# Substitutions in a minibinder against a DUF5004 domain-containing protein

The target is a DUF5004 domain-containing protein from Bacteroidota.

Target sequence: MQKLFRAGLMMLSVSFLLTACQPDAHKELDAPRNILASLEGTWKLTKATQVDESAKAKGFPFKEIDITTLFPYTDFRITFNLNAGAPGTFTTVPGASPKIIKLTSGTWSVDNAASPKNITLTSGASTEVTTLGGYPVGASNTLKLAVARVEAATGKTVITYSYEFAKQ

Starting minibinder: QFELIQLDLSGESEKTAAKILKKLAKIAKEDAKKGIFPMYKVKAPKASKKIRKELKDAFDDNDLGPTTITN

Folding the sequences together gives this model.
């Protein structure tokens, strides 16, 4: 009775643990899916770069300008929260910084949970989209967001503002 | 490289500063239609924290170039 009970529990525990172990964080949460978890937290802006997209498209040598010290950009913070492992709320605190993101609070979503490229920020009827420039995958705790300025007449992007953040 | 526009309105009345900044915001919106996005630094009268906030929000909330308005 005791040997059958231990064997039965061990088989049930092994099956459950193997299912749980097989879906452990490393196997079920491969690198693209862990990106949402890596976005969670409060991020302080550390670098702002202005990209002249017209000059870049023409191959001109000066496409990018570091503008970090022209404004108090390092006052800017954004917080991403998860809700049960999915995107939840966000907040922004610009301080004296330019409002690189207009919305101050709301909910966030991504275009692709496994490989996000765009983050949509929503507050009531208002939406704002920012582009991920890379992933803060473990090693650097770095987030990169991009915001475009578009010539209305042509629909062409003429400036991209690239913002780098460090996790607080 | 896109232009940086700096205005020192610290010696102006709050009414005059507000009028100038409303004109600047209108010009900036017209420039944006043409794909022109200057950056702006504006020094406002110190007694004008409410006006500074309202005008900064008018620039930041309209997808213009980076802008600060300080006292």
């Amino acid at each position: 009775m005791q040997k059958l009970f231990r064997a039965g529990l061990m088989m049930l525990s092994v099956s459950f643990l193997l299912t749980a172990c097989q879906p452990d964080a490393h196997k079920e949460l491969d690198a693209p899916r862990n990106i949402l978890a890596s976005l969670e937290g409060t991020w302080k802006l550390t670098k702002a770069t202005q990209v002249d997209e017209s000059a870049k498209a023409k191959g001109f040598p000066f496409k990018e300008i570091d503008i970090t010290t022209l404004f108090p950009y390092t006052d800017f913070r954004i917080t991403f929260n998860l809700n049960a492992g999915a995107p939840g709320t966000f907040t922004t605190v610009p301080g004296a910084s330019p409002k690189i993101i207009k919305l101050t609070s709301g909910t966030w979503s991504v275009d692709n949970a496994a490989s996000p490229k765009n983050i949509t920020l929503t507050s009531g009827a208002s939406t704002e989209v920012t582009t991920l420039g890379g992933y803060p995958v473990g090693a650097s705790n770095t987030l990169k967001l991009a915001v475009a300025r578009v010539e209305a007449a042509t629909g062409k992007t003429v400036i991209t503002y690239s913002y780098e953040f460090a996790k607080q | 490289q896109f232009e940086l526009i700096q205005l020192d309105l610290s010696g102006e009345s709050e009414k005059t500063a507000a009028k100038i900044l409303k004109k600047l915001a209108k010009i900036a919106k017209e420039d944006a239609k043409k794909g022109i996005f200057p950056m702006y630094k504006v020094k406002a009268p110190k007694a004008s924290k409410k006006i500074r906030k309202e005008l900064k929000d008018a620039f930041d909330d309209n997808d213009l170039g980076p802008t600060t308005i300080t006292n």

All structures and binding outcomes described here are computed, not measured.

## G35V and M39I

This variant changes G to V at position 35 and M to I at position 39. The binder's loop residue G35 grazes target E151 and V158, while M39, in strand 2, packs against target I67 and F71. The pair is modeled to impair binding severely, so the starting design remains the lead. No reliable pose emerges. Both new side chains branch near the backbone and may fit poorly, but their effects cannot be separated.

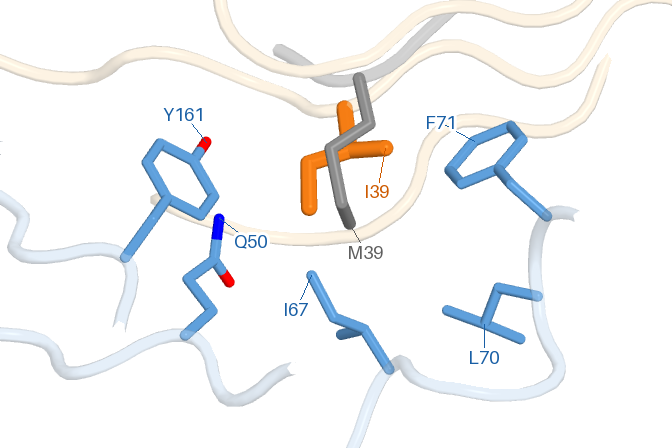
M39I near target Q50, I67, L70, F71 and Y161, with the old side chain gray, the new one orange and target residues blue. These views use one predicted model apiece and draw its polar contacts as dashes; the text follows the consensus of the predictions, so the two can differ.

## Y40F

The substitution is Y to F at position 40, a strand 2 residue that only brushes target F71. Predicted binding worsens sharply, and the substitution is set aside. The model finds no convincing pose, which so marginal a contact does not explain.

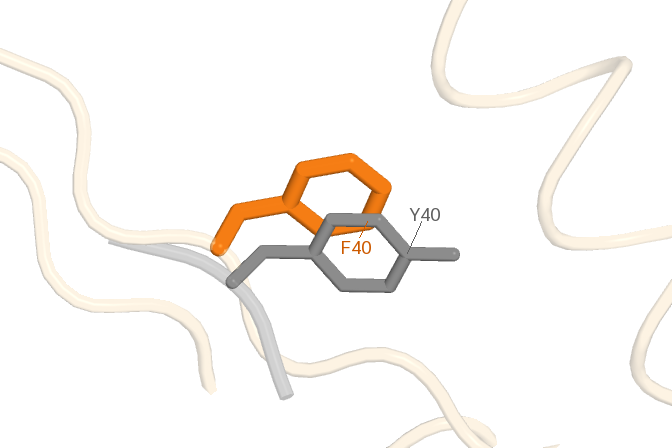
Y40F laid onto the earlier design's pose, with no target residue close enough to draw.

## L4I

L changes to I at position 4 in strand 1, where leucine makes little contact with target F71. The computed result is a gain in binding, and this variant becomes the current lead. I4 packs against target L70, suggesting that its shape better suits this hydrophobic patch. Binder Q1 also gains contact with target I159, and binder D60 forms a salt bridge with target K99.

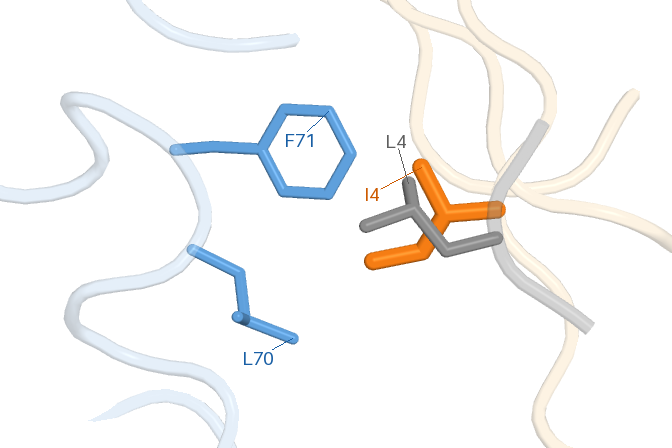
L4I beside target L70 and F71.

## Q1V

Q changes to V at position 1. The terminal glutamine packs against target D52 and I159, and its backbone hydrogen-bonds to D52. Binding drops, per the model, and the current lead stands. V1 keeps the hydrogen bond but loses the packing, probably because it is shorter. The salt bridge to target K99 also passes from binder D60 to D57.

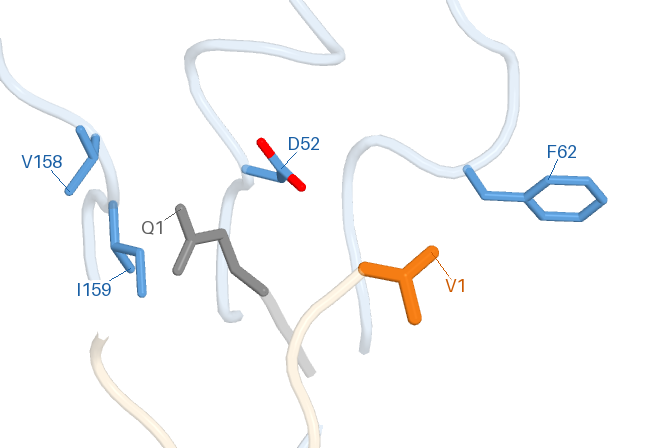
Q1V near target D52, F62, V158 and I159.

## D60E

The substitution is D to E at position 60 in helix 2, where aspartate lies against target K99 and forms a salt bridge with it. The prediction is much worse binding, so D60 stays. E60 retains both interactions, leaving the loss unexplained by contacts. Preserving the charge appears insufficient.

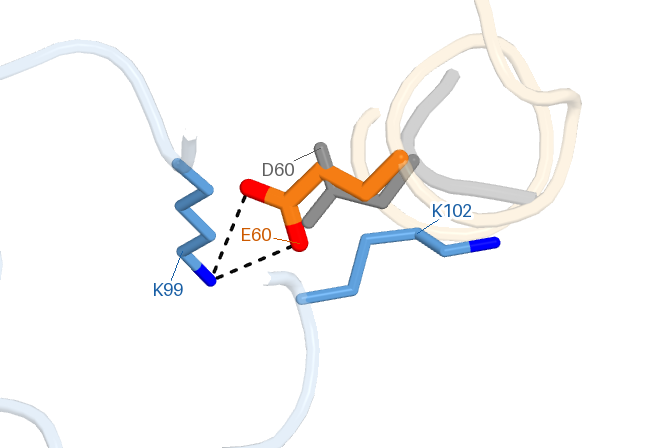
D60E beside target K99 and K102.

## K41M

K changes to M at position 41 in strand 2. The lysine hydrogen-bonds to the backbone of target L70 and rests on target F71. In the model, binding appears essentially unaffected, and the current lead keeps K41. Methionine trades the hydrogen bond for packing on L70 while still touching F71. Binder M39 and K56 gain contacts as Q1, I4 and F37 lose some, so the changes may cancel.

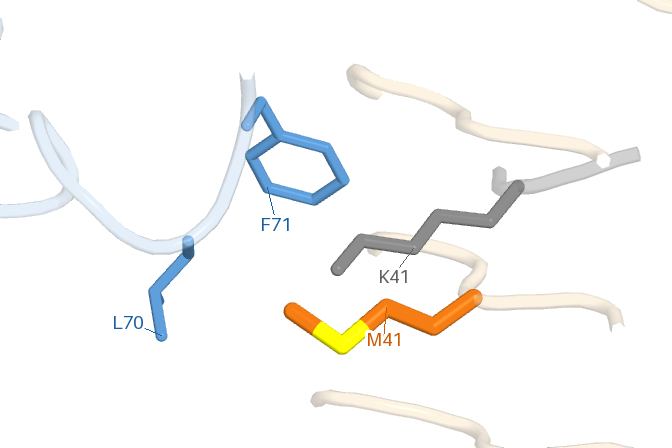
K41M beside target L70 and F71.

## F37L and D60N

This variant combines F to L at position 37 with D to N at position 60. The binder's loop residue F37 covers target R149, V150, V158 and I159, and D60 pairs with target K99. Predicted binding worsens greatly, and neither substitution is kept. There is no dependable pose. A smaller hydrophobic surface and a lost charge could each contribute.

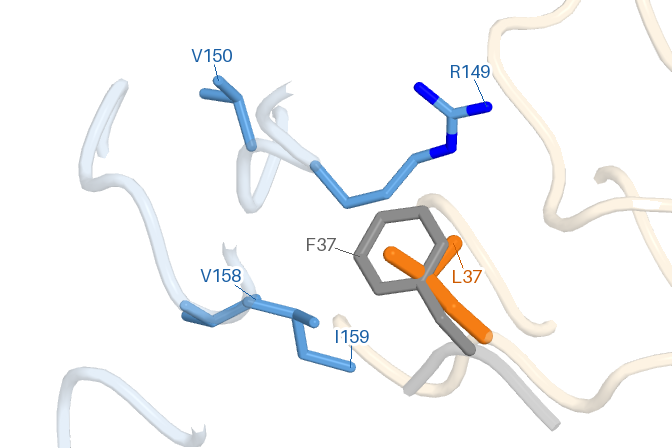
F37L laid onto the earlier design's pose, near target R149, V150, V158 and I159.

## D60N

Here D to N at position 60 is made alone, replacing the salt-bridge partner of target K99. The computed result is a loss relative to the current lead, which is retained. N60 only grazes target K99 and K102, and binder Q1 loses contact with target I159. A neutral amide probably suits these lysines less well. The loss is milder than in the double variant, implying that F37L adds damage there.

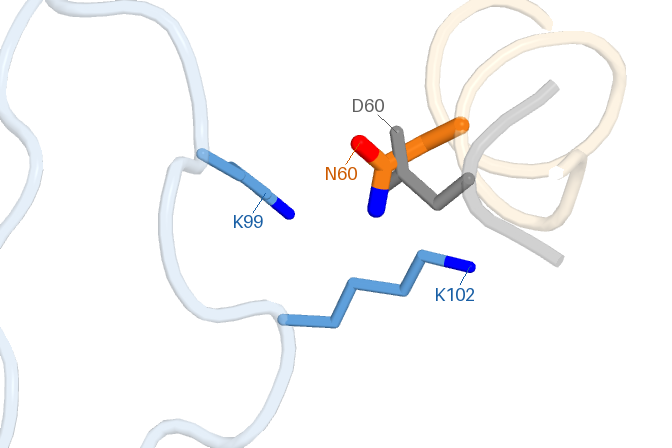
D60N beside target K99 and K102.

## G65E and P66M

G changes to E at position 65, and P to M at position 66. In this binder loop, G65 lightly touches target R149 and Y161, while P66 nestles among target F71, Y73, P98 and Y161. Modeled binding falls steeply, and the pair is discarded. No credible pose results. Glycine and proline may both help shape the loop, but neither substitution can be singled out.

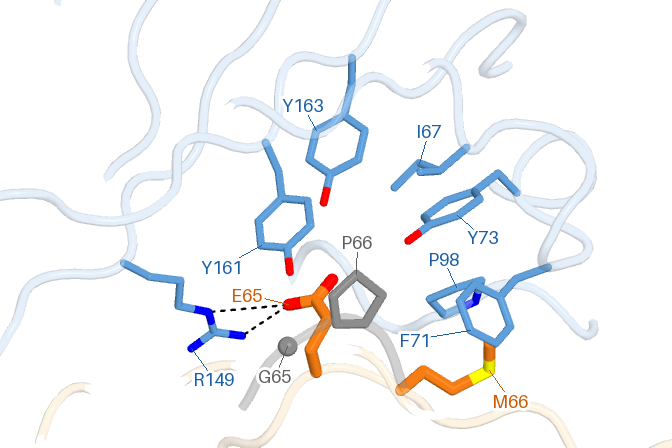
P66M and G65E near target I67, F71, Y73, P98, R149, Y161 and Y163.

## Q1H and F37N

The substitutions are Q to H at position 1 and F to N at position 37. Binder Q1 contacts target D52 and I159, and F37 spans target R149, V150, V158 and I159. The prediction is far weaker binding, leaving the current lead in place. The complex has no reliable pose. Small, polar asparagine seems ill suited to this largely nonpolar surface, although H1 may share responsibility.

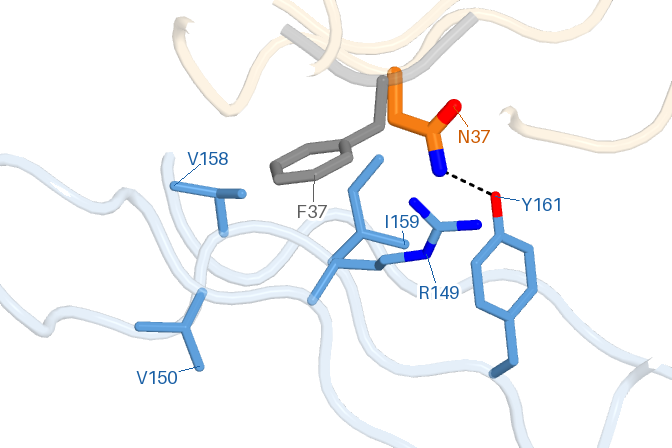
F37N near target R149, V150, V158, I159 and Y161.

## P66K

P changes to K at position 66, where the proline ring packs against target F71, Y73, P98 and Y161. This is modeled to impair binding heavily, so P66 stays. The model cannot place the binder with confidence. As with methionine earlier, a long, flexible side chain may be a poor replacement for a compact ring, and lysine also brings charge into an aromatic site.

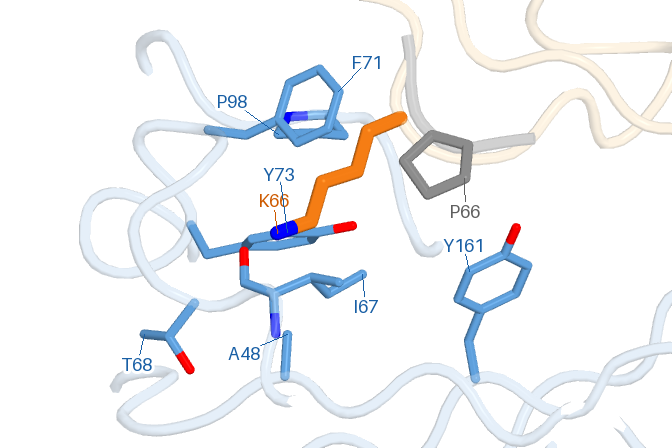
P66K laid onto the earlier design's pose, near target A48, I67, T68, F71, Y73, P98 and Y161.

## Y40F with I4 present

Y to F at position 40 is now made in the design carrying I4, where the tyrosine again only brushes target F71. Predicted binding improves, and this variant becomes the current lead.

F40 itself remains peripheral. Binder K56 and D60 gain hydrogen bonds to the backbone of target S97 and K99, respectively, and D57 takes over the K99 salt bridge from D60. Binder F37 loses contact with target V150, and binder L64 loses its backbone hydrogen bond to target R149. Because the same substitution fared badly in the starting design, its effect seems indirect and dependent on the surrounding sequence.

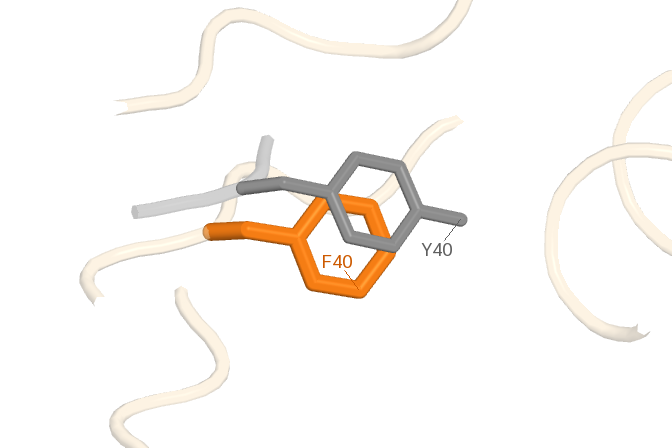
Y40F, with no target residue close enough to draw.

## T68R

T changes to R at position 68 in strand 3, where threonine sits against target F71 and P72. The computed result is a large loss of binding, and T68 is retained. No trustworthy pose is found. Arginine is probably too bulky or too polar for this nonpolar contact.

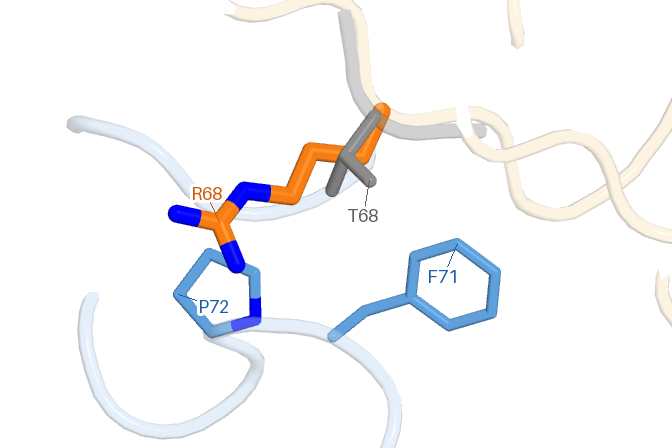
T68R beside target F71 and P72.

## D60F

The substitution is D to F at position 60. In the current lead, this aspartate touches target P98 and K99 and hydrogen-bonds to the K99 backbone. Binding drops sharply, per the model, and the variant is set aside. It has no dependable pose. Together with the E and N variants, this suggests that the site prefers both the short length and the charge of aspartate.

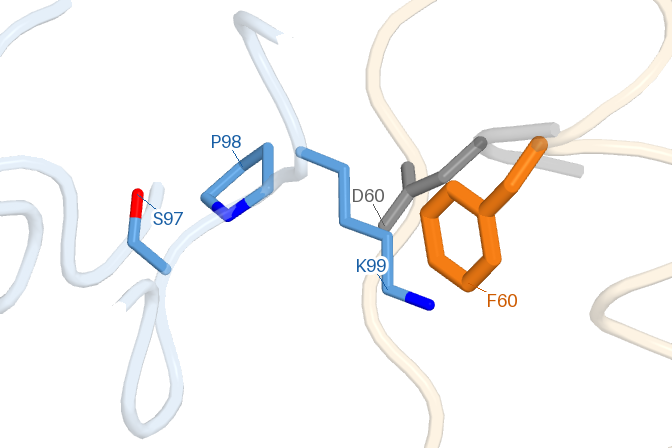
D60F near target S97, P98 and K99.

## Q6E and K46N

Q changes to E at position 6 in strand 1, and K to N at position 46 in a loop. Neither original residue contacts the target consistently. The prediction is better binding, and the pair enters the current lead. E6 and N46 also lack steady target contacts, so the interface offers no explanation. The more negative net charge might suit the target's nearby lysines, but neither substitution can be credited alone.

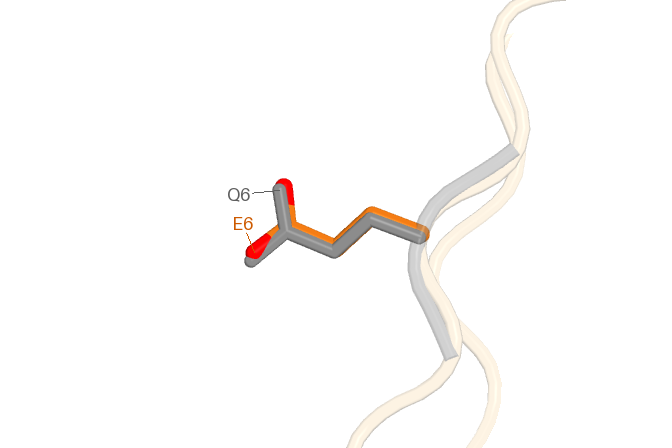
Q6E, with no target residue close enough to draw.

## A44G

A changes to G at position 44, a loop residue with no lasting target contact. This appears in the model to impair binding strongly, so A44 stays. G44 makes no steady contact either, but binder K33 loses its backbone hydrogen bond with target A152. Binder D60 loses its hydrogen bond to target K99, and binder D61 its salt bridge to the same residue. Added loop flexibility may disturb the fold that positions these residues.

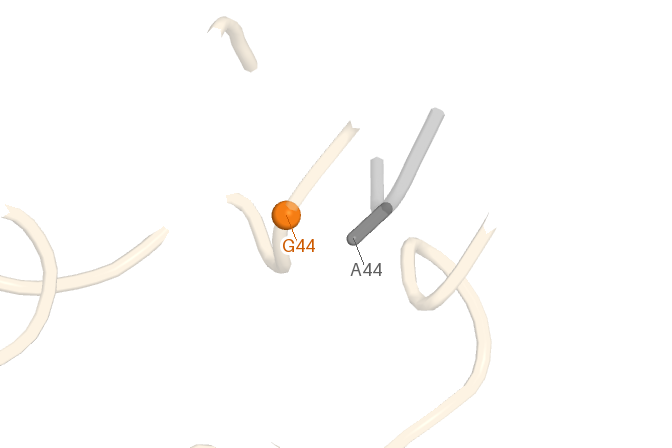
A44G, with no target residue close enough to draw.

## The final design and what the target favors

The best design carries L4I, Q6E, Y40F and K46N. It is predicted to bind far better than the starting design, with a confidently modeled interface.

Final sequence: QFEIIELDLSGESEKTAAKILKKLAKIAKEDAKKGIFPMFKVKAPNASKKIRKELKDAFDDNDLGPTTITN

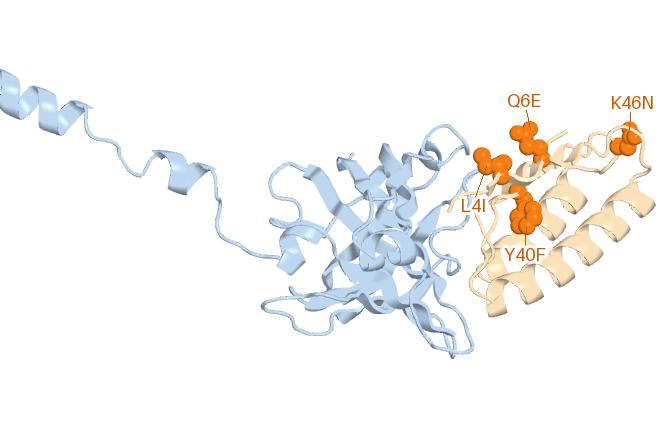
The final complex, with the target pale blue, the binder pale orange and side chains that differ from the start shown as orange spheres.

The predictions favor close-fitting, largely nonpolar contacts around target F71. Binder I4 meets target L70, M39 meets I67 and F71, P66 fits among F71, Y73, P98 and Y161, and T68 rests on F71 and P72. Binder position 41 accepts either lysine or methionine. A large aromatic residue at binder position 37 appears to suit target R149, V150, V158 and I159, although F37 is replaced only in double variants.

The target's lysines are met by acidic side chains: binder D57, D60 and D61 surround K99, and D63 pairs with K102. Aspartate is favored over every alternative tried at position 60. Hydrogen bonds from binder K33, K41 and K56 to the target backbone add further anchors.

The predictions argue against long, charged side chains at binder positions 66 and 68, valine at position 1 and glycine at position 44. Positions with little or no target contact also matter, and the benefit of F40 is seen only with I4 present, so each substitution needs judging in the sequence that will carry it.